A glutamate stands out in the site this binder covers: a negative charge lodged between methionine, valine and alanine side chains in a largely greasy groove. It belongs to a 3-hydroxyacyl-CoA dehydrogenase C-terminal domain-containing protein from a Candidatus Bathyarchaeota archaeon, and the sequence here may be just one domain of that protein. The binder is a helical miniprotein of 91 residues. Every structure and every change in binding described here comes from computation, not from experiment.

Target: MEEIDASVKYVGGFPMGWFELVDYVGVDVEYDVSKILHEAHGERYKPRLELTEPLVTANRLGRKTGTGFYDWTKGRPPIASELAGRYDVERSWAVAANEAAWMVQEDVAEPESIDLGMKLGTGWASGPCEYADNKGLDWILDKLDAAYRQHKTELYKPSPLLKDYVKKGWTGKKARKGFHKYT

Starting binder: DEDEDEDEEDEEDEELEEILRIFRPFAAELTEDLREAIRTGKVNNDFIDALMGRPDEIMYLLKEEHPDLYKLLKKIKLRVVVYIFNVAINN

Here is the predicted structure of the unmutated complex.
């Protein structure tokens, strides 16, 4: 928990760790929405309810109740920077870009709205679509494929839209087209 | 009069100005850093820290002023947050 969040914050430069972010959003919200997404989209959203369900049952819903994964009664949880280092934060960006590709494919949102929603909703310095375009969509796809082989879970399965973009040569800023168009 | 020369760059600038209008009450430095971030995809750490202190207030104001946009941005946020968290806990 703390090791993941320290890596996300202090190596990744994200404003919150992932457990910290779930506490901020609400453990109940994560619990409920994860089940909805799992039912709608299958195994890539399969939640580990054994982590969230005990907290929901105990009314440990995060910041709004004073406790969740962390204690919030004294403000934001202190997460020691010395715990950072072993969690692969670039994998989190690849996953965020993959989810963005799913949303674009499903006509849920445009890339500009996805980037704006993450910046405004969570304080991210970069949205997932613009990050992916800067890295290269081919790099993102390779990262997902490697994680899929390593972890053998549908969570890392690349979206068809991401594969199609790479096949078409729409690999991002250097190709002048990816999620966004560049001139 | 020189103002017409802005018109063609203008969809981007008008979109930025509308976003800035929504969030102007939160801080002056937020306005400049948000504008820079949207235009360049780069933000400084001080802006990120300020935003992380007030993301609920920003989303609350958006809920009141632009409810359809709020609903969309909330949906986006939850999908990404849930997916990233599931990946983190399943390793």
């Amino acid at each position: 928990m703390e090791e993941i969040d320290a890596s996300v914050k202090y190596v990744g430069g994200f404003p919150m760790g992932w457990f910290e972010l779930v506490d901020y959003v609400g453990v109940d919200v994560e619990y409920d929405v994860s089940k909805i997404l799992h039912e709608a989209h299958g195994e890539r959203y399969k939640p580990r309810l054994e982590l969230t369900e005990p907290l929901v049952t105990a009314n440990r819903l995060g910041r709004k109740t004073g406790t969740g994964f962390y204690d919030w009664t004294k403000g934001r949880p202190p997460i020691a920077s010395e715990l950072a280092g072993r969690y692969d934060v670039e994998r989190s960006w690849a996953v965020a870009a993959n989810e963005a590709a799913w949303m674009v494919q499903e006509d849920v949102a445009e890339p500009e709205s996805i980037d704006l929603g993450m910046k405004l909703g969570t304080g991210w310095a970069s949205g997932p679509c613009e990050y992916a375009d800067n890295k290269g969509l081919d790099w993102i796809l390779d990262k997902l494929d490697a994680a899929y082989r390593q972890h053998k879970t549908e969570l890392y399965k690349p979206s068809p839209l991401l594969k199609d973009y790479v096949k078409k040569g729409w690999t991002g800023k250097k190709a002048r087209k990816g999620f966004h168009k560049y001139t | 009069d020189e103002d017409e020369d802005e018109d063609e760059e203008d969809e981007e600038d008008e979109e930025l100005e509308e976003i800035l209008r929504i969030f102007r009450p939160f801080a002056a430095e937020l306005t400049e850093d948000l504008r820079e971030a949207i235009r360049t995809g780069k933000v400084n750490n001080d802006f990120i820290d300020a935003l992380m202190g007030r993301p609920d207030e920003i989303m609350y104001l958006l809920k009141e002023e632009h409810p359809d946009l709020y609903k969309l941005l909330k949906k986006i946020k939850l999908r990404v947050v849930v997916y990233i968290f599931n990946v983190a806990i399943n390793n």

The glutamate is the target's Glu99. The binder lays its third helix along the groove and meets that charge with Arg79, while its first two helices touch the neighbouring surface. Each trial makes one or more substitutions in the binder and is compared with the best design so far.

The first trial pairs Ile48Val with Lys77Val. Ile48, in the second helix, rests on the target's Pro15, and Lys77, in the third, lies against its Gly121 and Thr122. Together the substitutions are predicted to be helpful, and both are kept. Val48 now touches the target's Arg76, and Val77 its Met118. A small hydrophobic side chain may suit that spot better than a lysine with no acidic partner, though either change could be responsible.

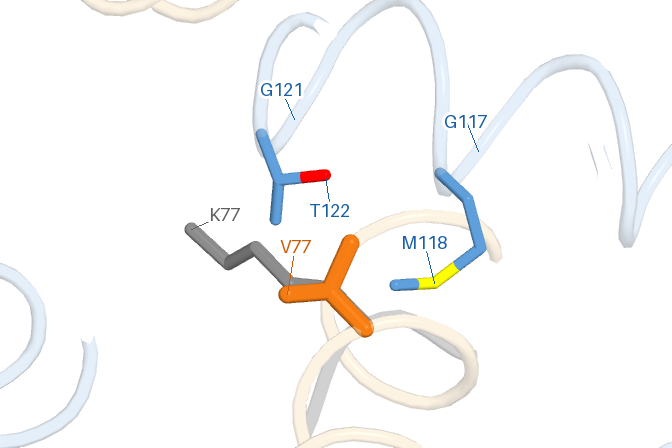
Lys77Val beside the target's Gly117, Met118, Gly121 and Thr122, with the old side chain in gray, the new one in orange and target residues in blue. Only one of the repeated predictions is pictured each time, with dashes for its possible hydrogen bonds; some don't hold up in repeat predictions, and the text doesn't count them.

Leu20Asn alters a first-helix residue that has no lasting contact with the target. The change is predicted to be harmless, but it brings no gain and is not kept. The asparagine finds no partner either, which probably explains the indifference.

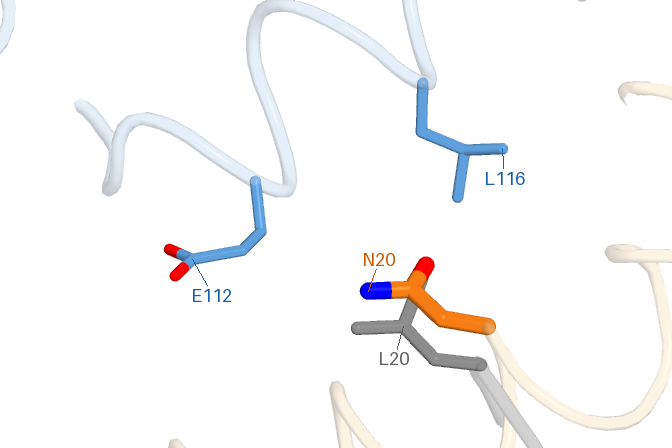
Leu20Asn, with the target's Glu112 and Leu116.

Leu69, in the third helix, also has no steady hold on the target. Replacing it through Leu69Tyr is predicted to be helpful, and the tyrosine stays. It hydrogen bonds to the target's Ser113 and packs against both that residue and Leu116. The likely advantage is a longer side chain with a polar tip, able to bridge a gap that leucine leaves open.

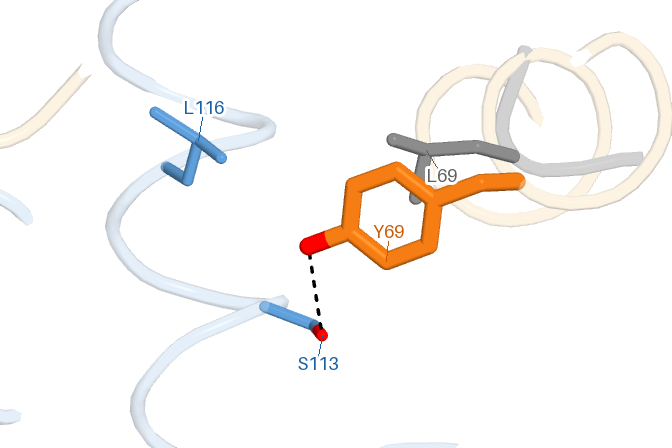
Leu69Tyr, with the target's Ser113 and Leu116.

Val43His, Tyr83Gln and Ile84Val arrive together. Val43, in a loop, only grazes the target's Tyr10. Tyr83 packs against the target's Arg44, Val95, Glu99 and Leu155 and hydrogen bonds to Asn98 and the Leu155 backbone, while Ile84 touches its Trp18, Ala96 and Trp124.

The set is predicted to be helpful, and all three carry forward. His43 reaches the target's Lys9 and bonds to the Phe14 backbone. Gln83 bonds to the target's Arg44 backbone and lies against Tyr45 and Glu99, and Val84 keeps only Trp18. Smaller side chains in the groove may let the binder settle differently, since its first helix gains contacts too: Arg24 with the target's Glu112, and Thr31 with its Ala125. The credit cannot be divided.

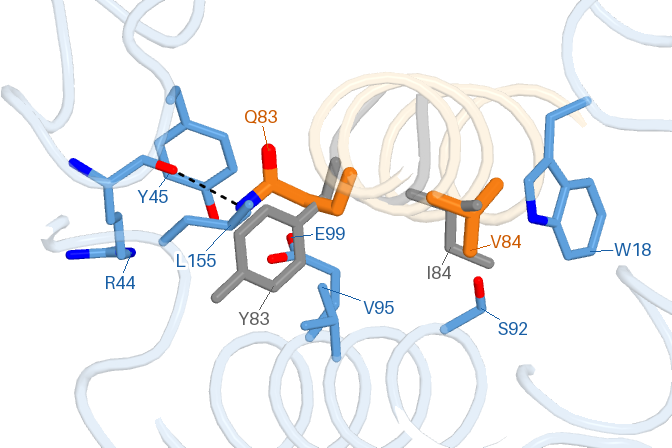
Tyr83Gln and Ile84Val among the target's Trp18, Arg44, Tyr45, Val95, Glu99 and Leu155.

Thr31Val removes a hydroxyl from a residue that packs on the target's Ala125 and hydrogen bonds to its backbone. This is predicted to be harmless, and the best design so far stands. Valine keeps the Ala125 packing and adds the target's Lys119, so the hydrogen bond seems dispensable or offset by the new contact.

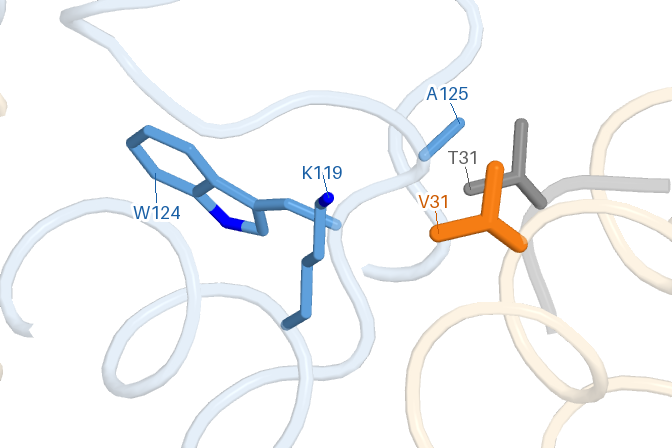
Thr31Val near the target's Lys119, Trp124 and Ala125.

The next trial combines Leu72Ala, Asn86Ser and Ile89Gln, all in the third helix. Leu72 touches the target's Val108, Asn86 its Leu155, and Ile89 its Phe19, Arg48 and Leu51. The combination is predicted to be harmful and is dropped. Ser86 still reaches Leu155, but Ala72 loses its partner, and Gln89 gives up Phe19 despite hydrogen bonding to the Arg48 backbone. Lost hydrophobic packing at either position is a plausible cause.

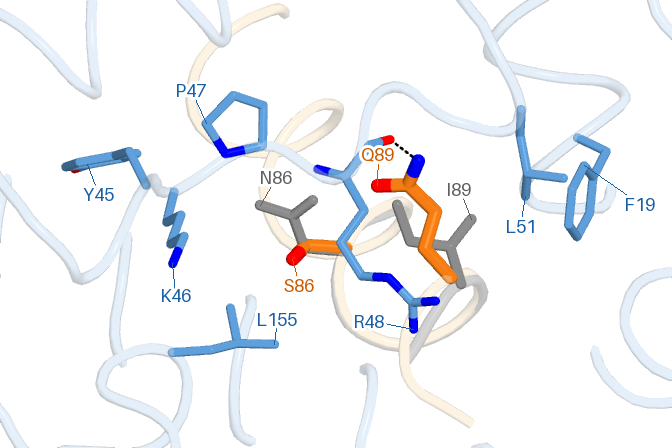
Ile89Gln and Asn86Ser, with the target's Phe19, Arg48, Leu51 and Leu155.

Asn45Gln, Leu78Pro and Ile89Asn follow. Asn45 hydrogen bonds to the backbone of the target's Arg76 and Pro77, Leu78 packs on its Val25, Val29 and Val33, and Ile89 sits against its Phe19, Arg48 and Leu51. The trio is predicted to be very harmful and is discarded. The binder shifts on the target: Gln45 loses the hydrogen bonds, Pro78 keeps only Val33, and Asn89 lets go of Phe19. Proline in the middle of the main binding helix is a natural suspect, as it breaks the helical hydrogen bonding, but it is not tested alone.

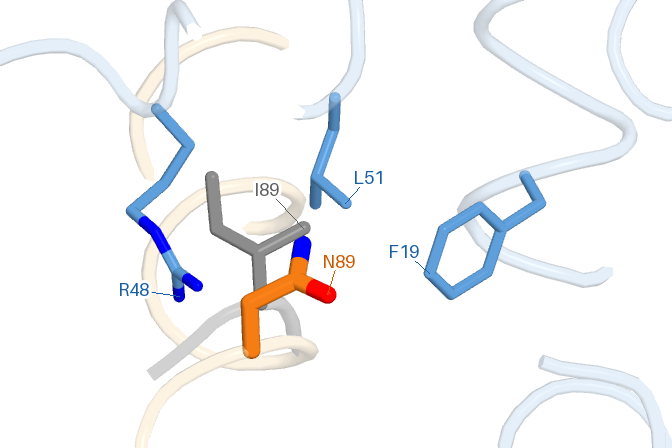
Ile89Asn beside the target's Phe19, Arg48 and Leu51.

Leu62Asn changes a second-helix residue that just brushes the target's Leu120. On its own it is predicted to be harmful, so leucine remains. Asn62 has no steady partner, and the binder's Thr31 and Leu34 come away from the target's Ala125. So faint an original contact hardly explains the loss; the leucine may instead help hold the binder's helices together.

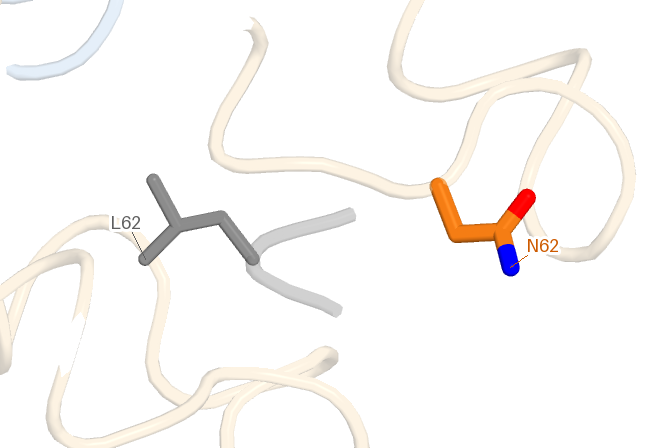
Leu62Asn, with the old binder laid onto the new pose and no target residue near enough to draw.

Met52Leu and Ile76Phe each swap one hydrophobic residue for another. Met52 spans the target's Met16, Tyr24 and Thr122, and Ile76 nestles among its Met103, Ala109, Ser113 and Ile114. The prediction is that the pair is very harmful, and neither is kept. Of the methionine's partners, Leu52 retains only Tyr24, though its backbone bonds to the target's Arg63. Phe76 keeps every neighbour and adds Gly117. The ring may be too bulky, or leucine may lack methionine's reach.

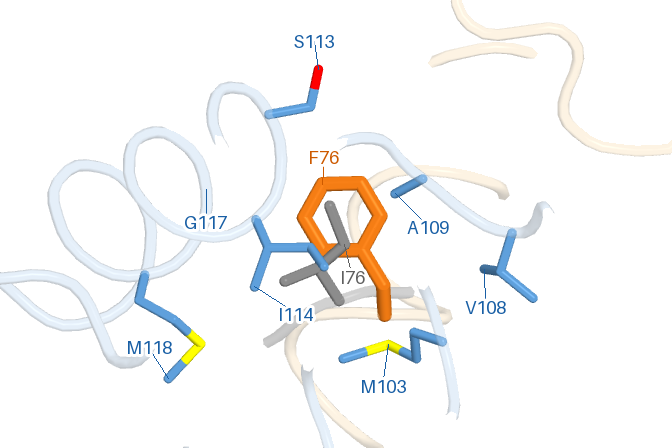
Ile76Phe among the target's Met103, Ala109, Ser113, Ile114 and Gly117.

Ala27Arg puts a long, charged side chain where alanine lightly touches the target's Leu116 and Lys119. It is predicted to be harmless, with no benefit to carry forward. Arg27 makes no steady contact, perhaps because it can turn toward solvent.

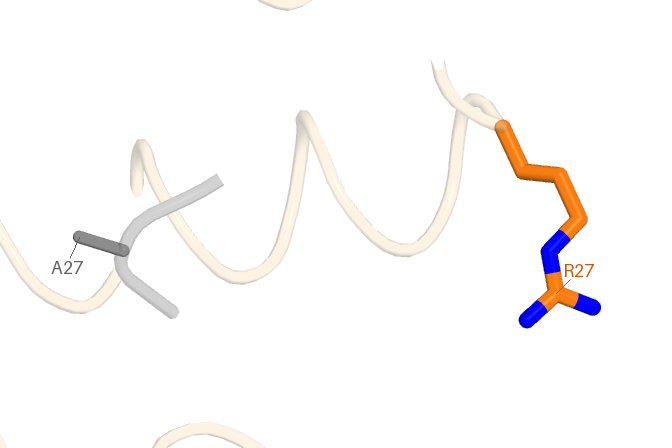
Ala27Arg, with the old binder laid onto the new pose and no target residue within drawing range.

Leu62Asp comes with Ala88Val. Leu62 has only its faint contact with the target's Leu120, while Ala88 packs on the target's Ile4 and Trp18. These substitutions are predicted to be very harmful and are set aside. The binder moves, Asp62 touches nothing steadily, and Val88 adds the target's Phe19. A second polar replacement at position 62 fits the idea that leucine supports the fold, although valine could also crowd the groove.

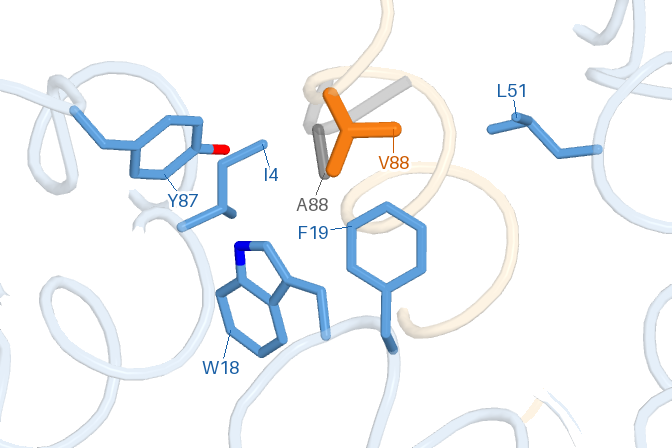
Ala88Val, with the target's Ile4, Trp18 and Phe19.

Phe23Met, Thr31Ala and Val80Met are tried as a group. Phe23 now barely reaches the target's Leu116, Thr31 has its hold on the target's Ala125, and Val80 touches its Met118 and Trp124. The group is predicted to be helpful and becomes the best design so far. Met23 packs on the target's Leu120, and Ala31 still touches Ala125. Met80 keeps the valine's partners and extends to the target's Ala96, Glu99 and Pro128. A flexible methionine filling spare room is an appealing explanation, though the other two changes may contribute.

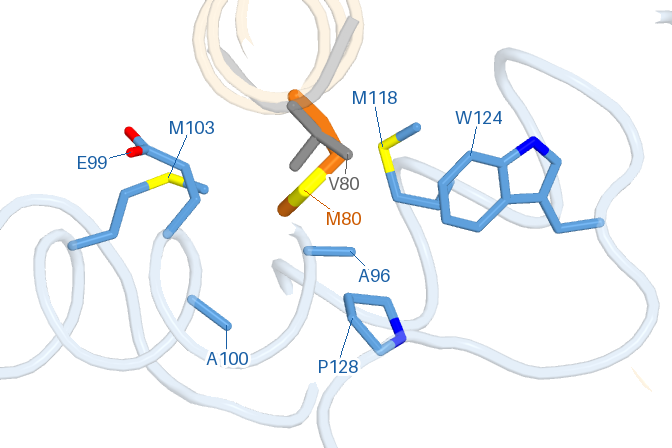
Val80Met among the target's Ala96, Glu99, Met118, Trp124 and Pro128.

Next come Met52Gln, Arg79Phe and Val84Ile. Met52 covers the target's Met16, Tyr24, Thr122 and Gly123, and Val84 touches its Trp18. Arg79 forms salt bridges with the target's Glu99 and Glu106, hydrogen bonds to Tyr45 and packs on Leu37 and Met103. The result is predicted to be very harmful, and all three are rejected. Gln52 trades its packing for a hydrogen bond to the target's Arg76, and Ile84 regains Trp124. Phe79 keeps Leu37 and Met103 but cannot pair with the glutamates. Leaving those charges unmatched is probably costly, as may be the loss of methionine.

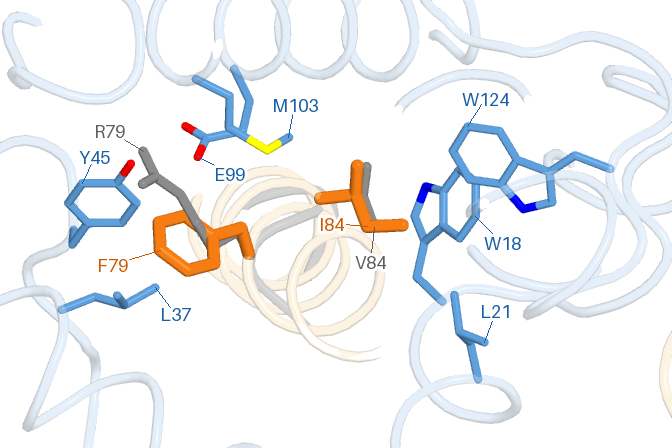
Arg79Phe and Val84Ile, with the target's Trp18, Leu37, Tyr45, Glu99, Met103 and Trp124.

Arg24Pro, Ala27Pro and Val77Thr make up another trial. Arg24 pairs with the target's Glu112, Ala27 now packs on its Lys119 and Leu120, and Val77 on its Met118. Taken together they are predicted to be harmful, and none stays. Neither proline holds a contact, and two so close together probably distort the first helix. Thr77 leaves Met118 to touch the target's Gly121 and bond to the Gly117 backbone, so its own effect is unclear.

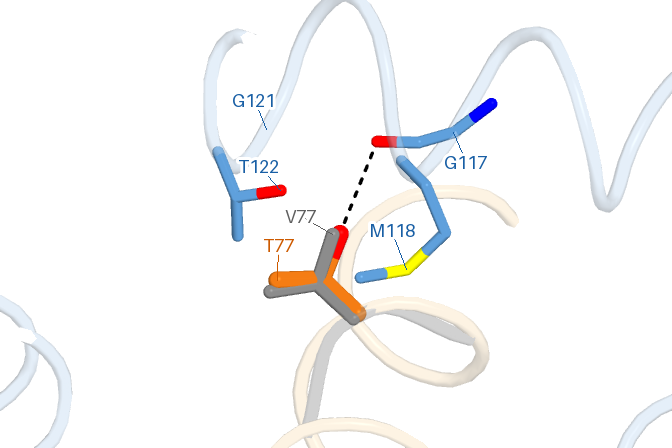
Val77Thr near the target's Gly117, Met118, Gly121 and Thr122.

Arg35Lys, Ile58Val and Tyr69Phe are all chemically conservative. Arg35 hydrogen bonds to the backbone of the target's Ala125, Ile58 packs on its Leu120, and Tyr69 bonds to its Ser113. The set is predicted to be very harmful and is not adopted. Lys35 and Val58 lose their partners, and Phe69, with no hydroxyl for Ser113, merely skims the target's Leu116. Each apparently lacks the very atoms that made the contact, though their separate costs are unknown.

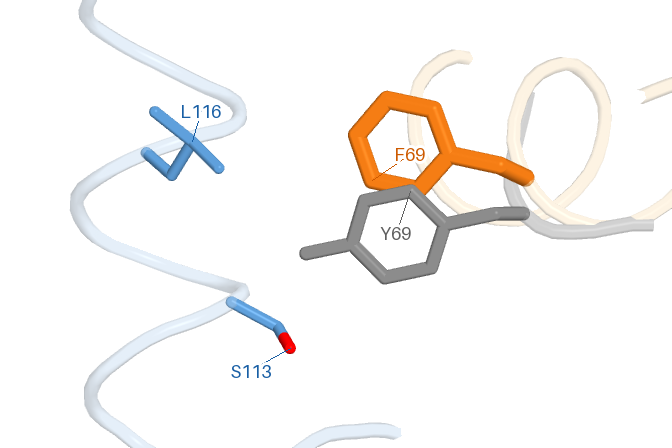
Tyr69Phe, with the target's Ser113 and Leu116.

Leu51His changes a second-helix residue in marginal contact with the target's Pro15 and Gly123. This single substitution is predicted to be helpful and is kept. His51 packs against Gly123 and hydrogen bonds to its backbone. Glycine leaves its main chain accessible, which likely favors a polar ring over a purely hydrophobic side chain.

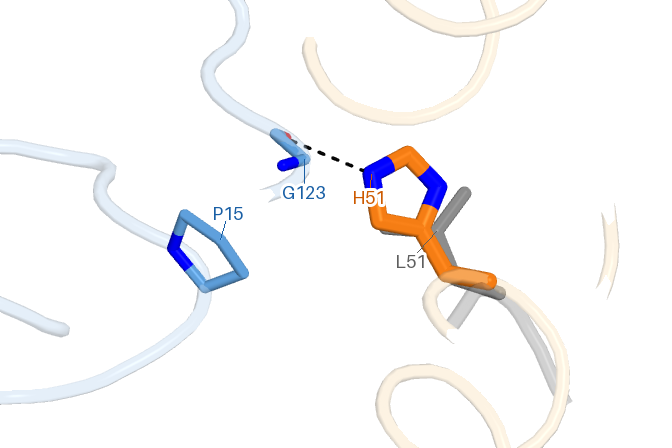
Leu51His beside the target's Pro15 and Gly123.

Asn86Leu replaces a polar residue lying on the target's Leu155. The swap is predicted to be harmless but no better, so asparagine stays. Leu86 adds the target's Tyr45, while nearby binder residues gain some contacts and lose others, changes that may cancel out.

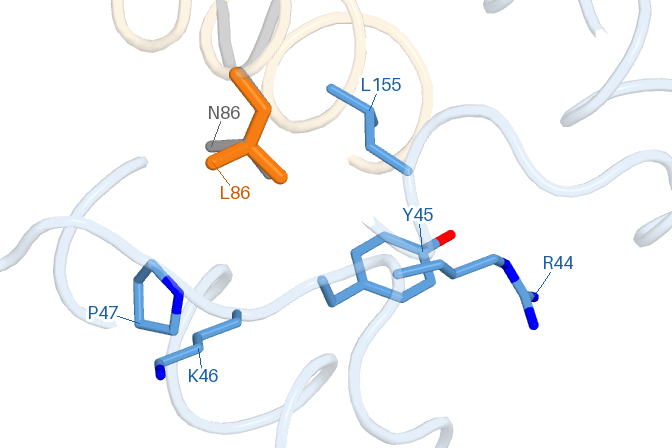
Asn86Leu near the target's Arg44, Tyr45, Lys46, Pro47 and Leu155.

The best design overall is the one that gained Leu51His. It also carries Phe23Met, Thr31Ala, Val43His, Ile48Val, Leu69Tyr, Lys77Val, Val80Met, Tyr83Gln and Ile84Val. It is predicted to bind far better than the starting design, with a confidently modelled interface.

Final binder: DEDEDEDEEDEEDEELEEILRIMRPFAAELAEDLREAIRTGKHNNDFVDAHMGRPDEIMYLLKEEHPDYYKLLKKIVLRMVVQVFNVAINN

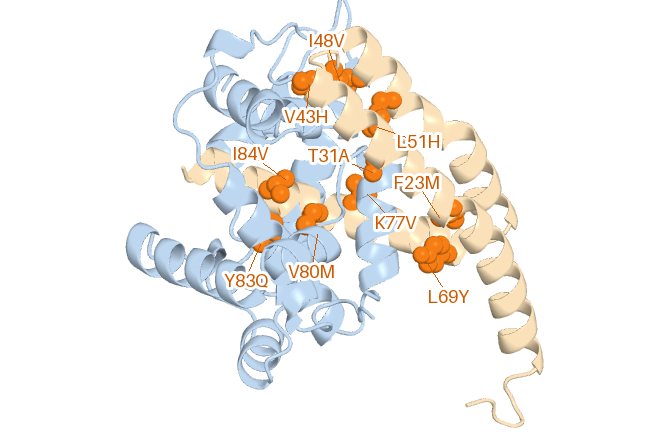
The whole final complex, with the target in pale blue, the binder in pale orange and side chains that differ from the start as orange spheres.

For this target, the predictions favor an unbroken third helix with a hydrophobic face in the groove. The binder's Ile76, Val77, Leu78, Val82, Phe85 and Ile89 line that face, with a flexible methionine at 80 reaching toward the target's Trp124 and compact residues at 84 and 88 beside its Trp18. Among them, Arg79 supplies the positive charge for the target's Glu99 and Glu106, and Gln83 bonds to its Arg44 backbone. Most of these preferences rest on modelled contacts and grouped substitutions.

The clearest single gains come from aromatic side chains that can also hydrogen bond: Tyr69 to the target's Ser113, and His51 to its Gly123 backbone. The predictions also lean toward keeping the binder's Met52 across the target's Met16, Tyr24 and Thr122, and its Arg35 within reach of the Ala125 backbone. Binder positions 20, 27, 31 and 86 tolerate some change. They argue against a polar residue at 62 and, less directly, against prolines within helices, polar residues at 89, extra bulk at 76 and losing the charge at 79.